# Editing a minibinder against a bacterial acyltransferase

Target acyltransferase: MINNNAVIISDQLTISIGKLCLIGLNFNVINSDFHGIEKNSRRGQASVKRKDVTIGDNVFVGNNVSILKGVIVGNNVVIANGSIVTKSIPDNAIVGGNPARIIRYL

Starting minibinder, 80 residues: SPIDSVIIIVQGIDEPLIFTITIDKDGNVRVIVRDKDGKVLAVIEVDANGNVKKKEVSPSLKVKVYVDKDGNLVIVIYKD

The site centres on two target strands, Q12–I17 and N28–N31, and the loop between them. The binder's first strand makes backbone hydrogen bonds with target L13, I15 and I17, and its second with target I23, F27 and V29. Every structure and binding outcome here is a computed prediction, with nothing measured.

## I8→D

Binder I8, in the first strand, pairs its backbone with target I15. Aspartate is predicted to destabilize the complex severely, and the starting design stays. No reliable pose emerges; a charge is probably costly beside this nonpolar surface.

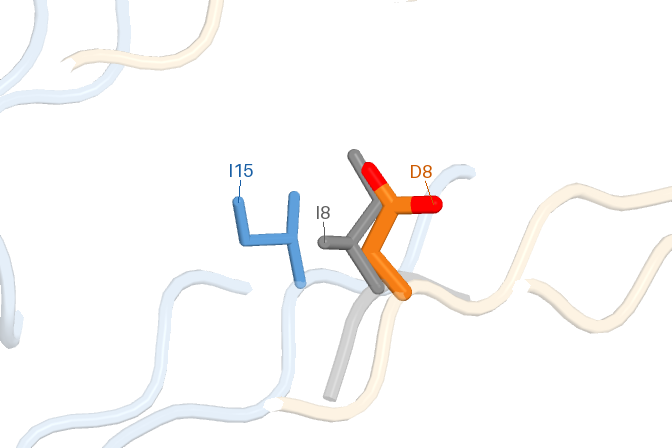
I8→D near target I15, with the old side chain gray, the new one orange and target residues blue. In every panel, a dashed line is a polar contact in that particular model; the discussion ignores those that don't recur across predictions.

## F19→L

In the second strand, binder F19 rests against target I15 and N31 and pairs with V29. With leucine, predicted affinity is much higher, making this the best design so far. L19 keeps the I15 and V29 contacts but leaves N31, and binder E15 loses a hydrogen bond to target R50. The smaller side chain may fit better between the paired strands.

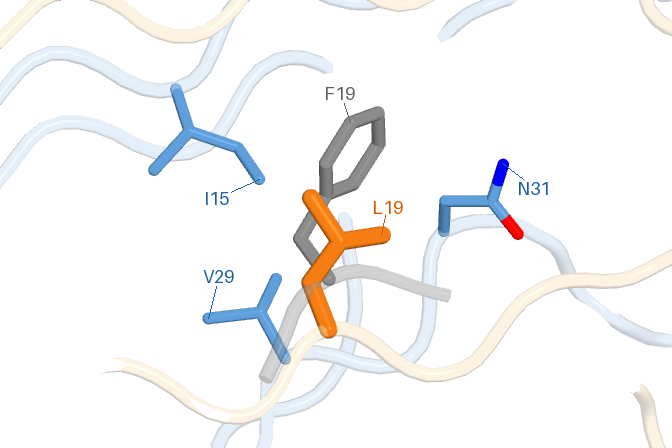
F19→L with target I15, V29 and N31.

## D14→W

Binder loop residue D14 has no steady partner in the best design so far. Tryptophan is expected to hurt badly and is dropped. It lies against target D11, but binder V10 stops packing on target L13 and binder L17 loses its backbone bond to target N31. The bulky ring may unsettle both flanking strands.

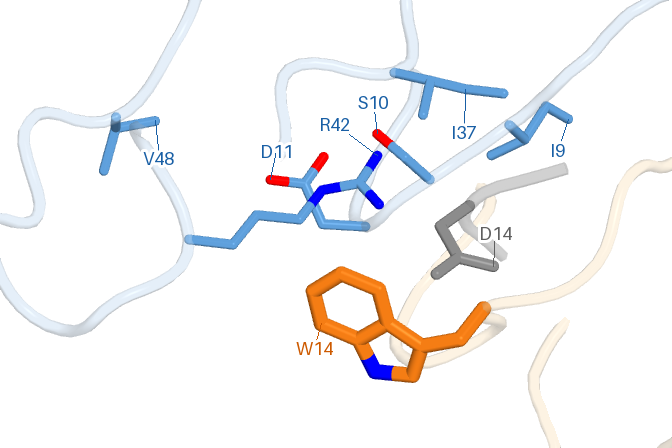
D14→W with target I9, S10, D11, I37, R42 and V48.

## D4→N

Binder D4, in the opening loop, leans on target K19. Asparagine leaves predicted affinity about the same and is not adopted. The contact persists, suggesting that the negative charge contributes little despite the nearby lysine.

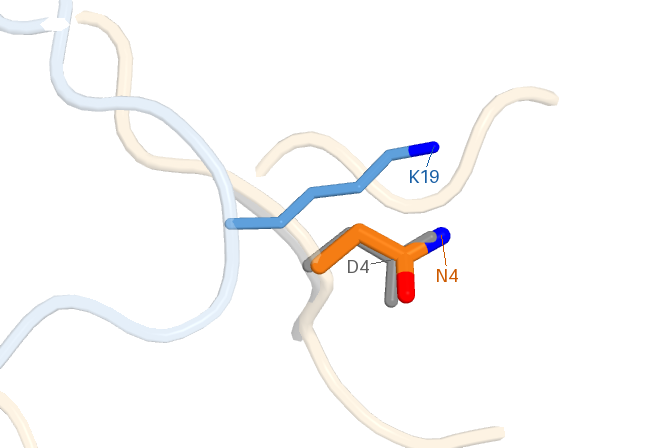
D4→N beside target K19.

## I21→L

Binder I21, in the second strand, contacts target I15, I17 and F27 and pairs with the F27 backbone. Predicted affinity is far lower with leucine, so isoleucine stays. L21 retains everything except I15, which binder I8 now touches. Branching farther from the backbone may suit both the strand and this pocket less well.

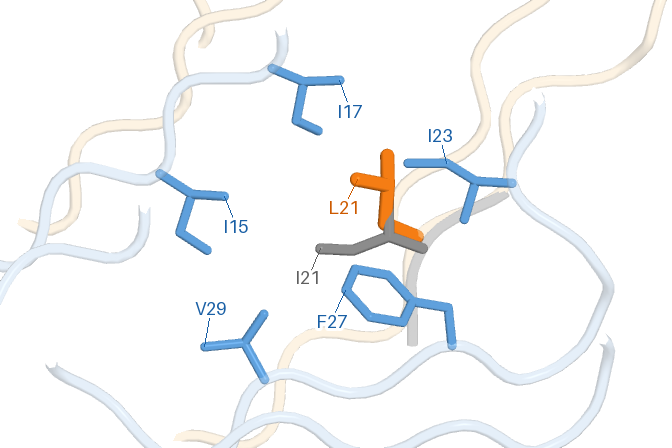
I21→L among target I15, I17, I23, F27 and V29.

## D4→P

Binder D4 still sits against target K19. Proline is predicted to stabilize the complex and joins L19 in the best design so far. P4 only grazes target G18 and K19, but its neighbours gain hydrogen bonds: binder I3 to the backbone of target L20, and binder S5 to that of K19. Proline restricts the backbone, plausibly holding the loop in a shape that makes these bonds.

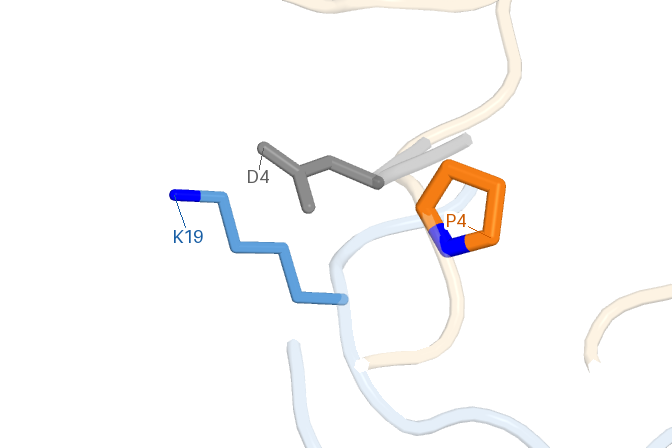
D4→P beside target K19.

## I9→L

Binder I9, in the first strand, lies against target Q12. Leucine is expected to hurt and is set aside. Its contact moves to target T14. Losing Q12, or isoleucine's stronger preference for strands, could account for the decline.

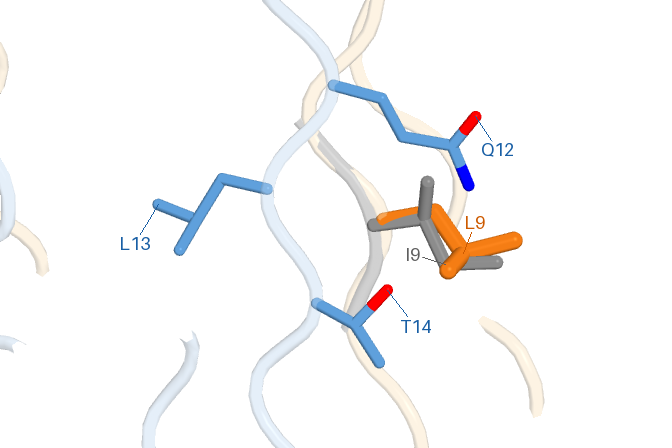
I9→L with target Q12, L13 and T14.

## V6→M

Binder V6 pairs with target I17 at the start of the first strand. Methionine is predicted to destabilize the complex strongly, so valine remains. M6 keeps the pairing and adds packing on I17, yet binder S5 loses its bond to target K19. The longer side chain may displace the adjoining loop.

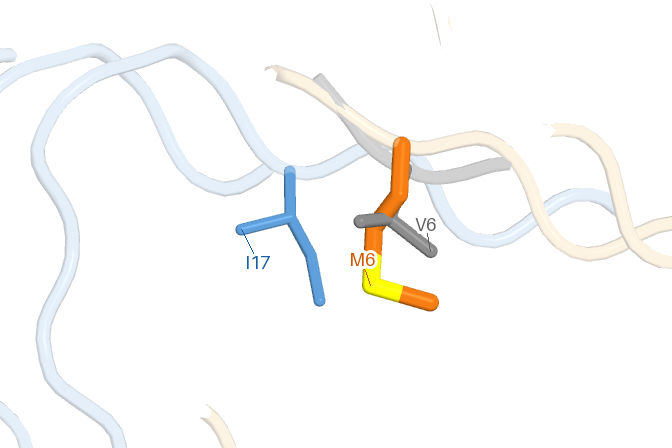
V6→M beside target I17.

## I21→Y

Binder I21 now touches target I15 and F27 and still pairs with F27. Tyrosine gives much lower predicted affinity and is discarded. The model finds no dependable pose, perhaps because a large ring with a polar tip cannot fit among these hydrophobic side chains.

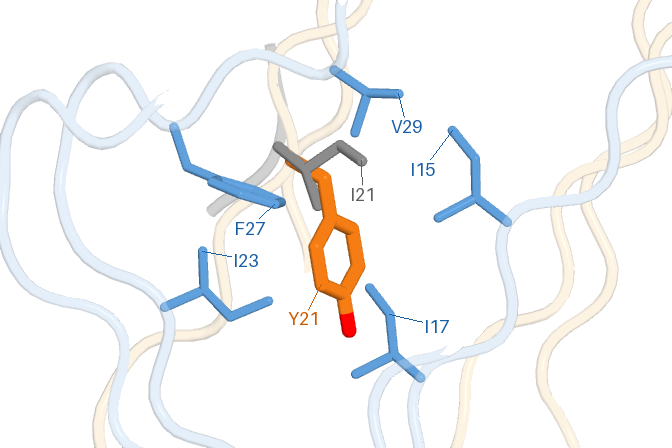
I21→Y, laid onto the earlier design's pose, among target I15, I17, I23, F27 and V29.

## I21→V

This edit shortens binder I21, which reaches target I15 and F27, by one carbon. It is expected to hurt, though less than leucine or tyrosine, and I21 stays. Valine keeps both F27 contacts but misses I15. It preserves branching next to the backbone, which may soften the cost of filling less space.

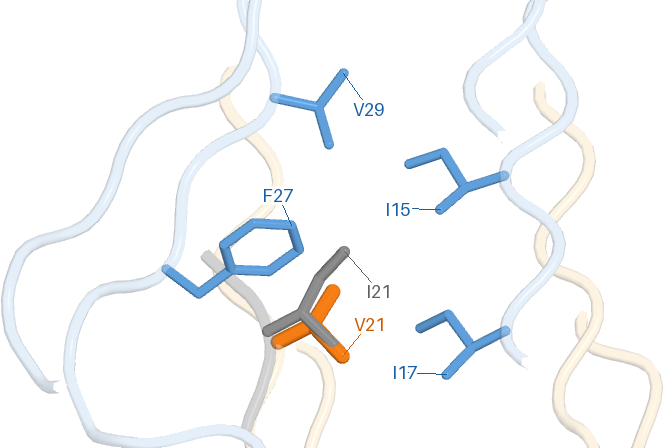
I21→V with target I15, I17, F27 and V29.

## V10→K

Binder V10 pairs with target L13 near the end of the first strand. Predicted affinity falls sharply with lysine, and the edit is dropped. K10 only brushes target D11, L13 and T14, and the pose shifts. Binder I7, I9 and Q11 now pair with target I17, I15 and Q12, while the contacts of binder I3, S5 and V6 with target L20, G18 and I17 disappear. The strand appears to slip by one residue, possibly to keep the charge out of a nonpolar space.

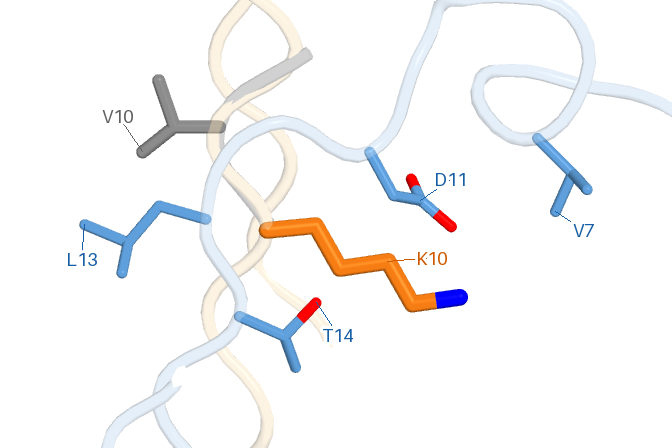
V10→K, with the old binder laid onto the new pose, near target V7, D11, L13 and T14.

## K25→P

Binder K25, in a loop after the second strand, hardly reaches target L22. Proline is expected to make little difference, and lysine is retained. P25 does settle against L22, but this peripheral contact seems to add little.

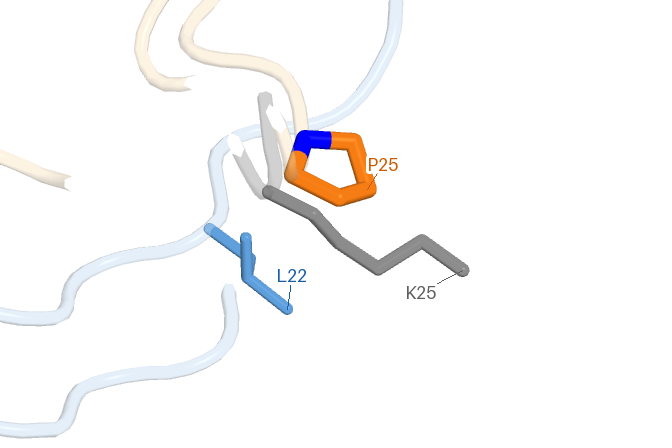
K25→P beside target L22.

## L19→F

Binder L19 pairs with target V29 in the best design so far. Restoring phenylalanine is predicted to destabilize the complex, so leucine stays. F19 keeps the pairing and touches target L13 and I15, while binder I21 loses I15. The ring may gain its contacts at a neighbour's expense.

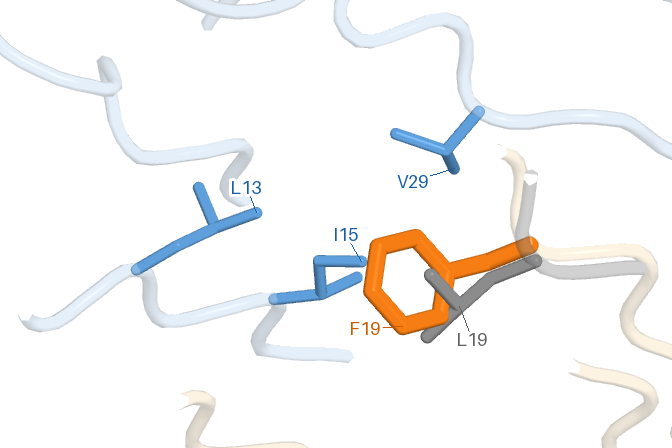
L19→F with target L13, I15 and V29.

## S5→N

Binder loop residue S5 rests on target G18 and hydrogen-bonds to the K19 backbone. Asparagine is expected to hurt considerably and is not kept. N5 preserves both contacts and also packs against K19, but binder I3 loses its backbone bond to target L20. The larger side chain probably pushes the loop out of position.

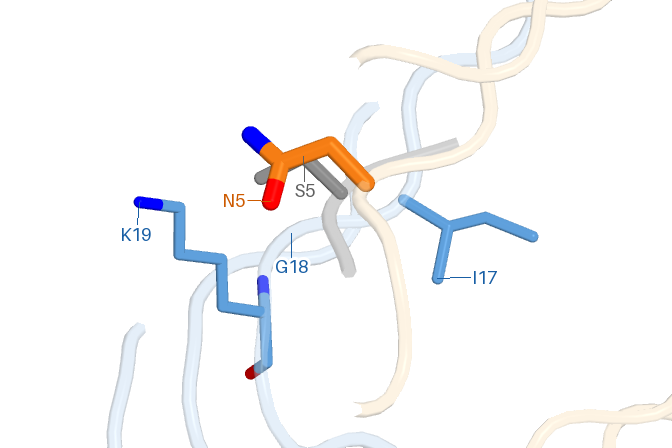
S5→N with target I17, G18 and K19.

## I8→W

Binder I8 pairs with target I15 in the middle of the first strand. With tryptophan, predicted affinity is far lower, and isoleucine remains. As with aspartate, no trustworthy pose is found. Hydrophobicity alone seems insufficient here; the side chain probably must also be compact.

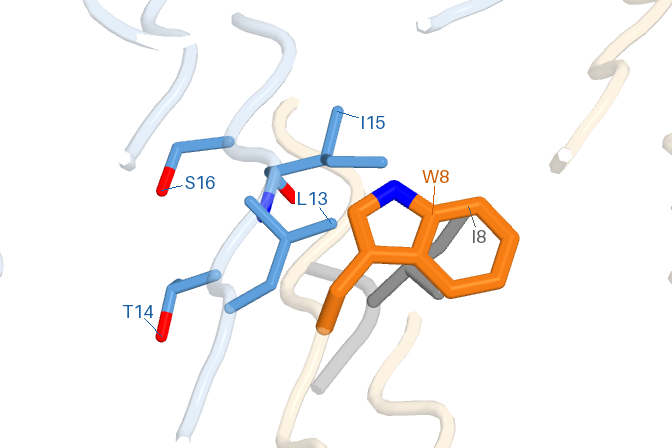
I8→W, laid onto the earlier design's pose, with target L13, T14, I15 and S16.

## L17→F

Binder L17, at the start of the second strand, makes only glancing contact with target V29 and N31. Phenylalanine is expected to help and joins P4 and L19 in the best design so far. F17 packs against target L13 and N31 and pairs with the N31 backbone, while binder I8 and L19 both gain contact with target I15. The ring seems to fill spare room at this end and draw the strands closer to the target.

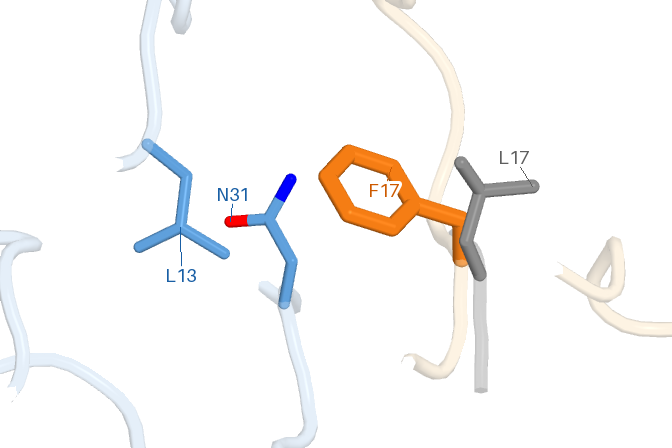
L17→F with target L13 and N31.

## L19→F

With F17 in place, binder L19 touches target I15 and pairs with V29. Phenylalanine lowers predicted affinity, so L19 is kept. F19 makes the same contacts, and binder V10 gains packing on target L13. However, binder I8 loses target I15, and binder Q11 loses its hydrogen bond and packing with target Q12. The ring may crowd the first strand.

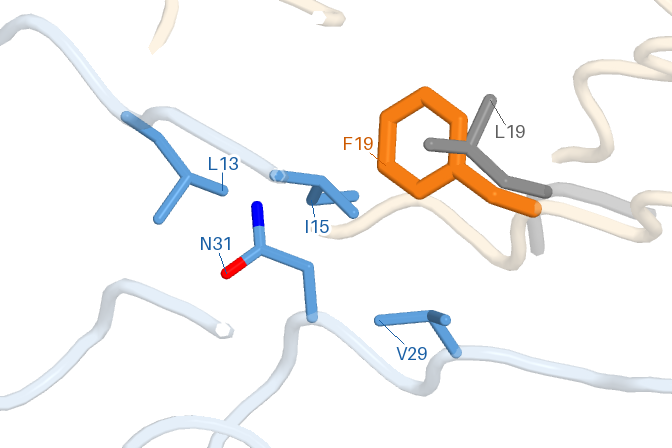
L19→F with target L13, I15, V29 and N31.

## The final design

The best design overall carries D4→P, L17→F and F19→L. Its interface is confidently modelled, and its predicted affinity is much higher than that of the starting design.

Final sequence: SPIPSVIIIVQGIDEPFILTITIDKDGNVRVIVRDKDGKVLAVIEVDANGNVKKKEVSPSLKVKVYVDKDGNLVIVIYKD

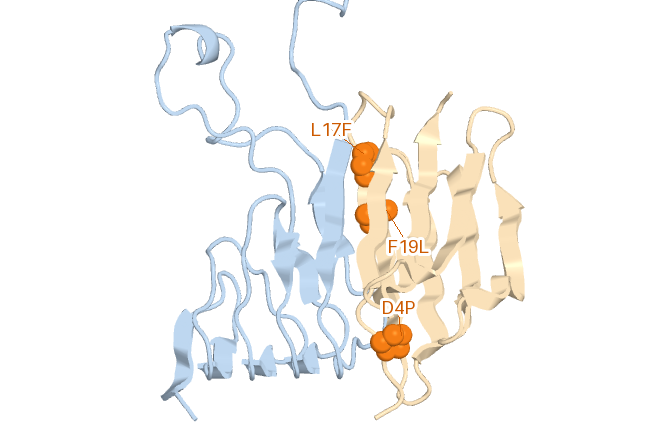
The final complex, with the target pale blue, the binder pale orange and side chains that differ from the start as orange spheres.

## What this target wants

The predictions favor two binder strands that pair with the target's backbone. Binder V6, I8 and V10 bond to target I17, I15 and L13, while binder F17, L19, I21 and I23 bond to target N31, V29, F27 and I23. Along the strands they favor compact hydrophobic side chains: valine at 6 and 10, isoleucine at 8, 9 and 21, and leucine at 19. An aromatic ring is preferred at binder position 17, next to target L13 and N31.

In the binder's opening loop, they favor proline at 4 and a small serine at 5, which accompany hydrogen bonds to the backbone of target K19 and L20. Removing the charge at 4 with asparagine, or placing proline at 25, changes little.

The predictions disfavor charge at binder positions 8 and 10, rings at 8, 14, 19 and 21, and longer side chains at 5 and 6. Even swaps among similar aliphatic residues are costly at 9 and 21. An added contact tends to be a poor trade when it disturbs neighbouring hydrogen bonds or packing.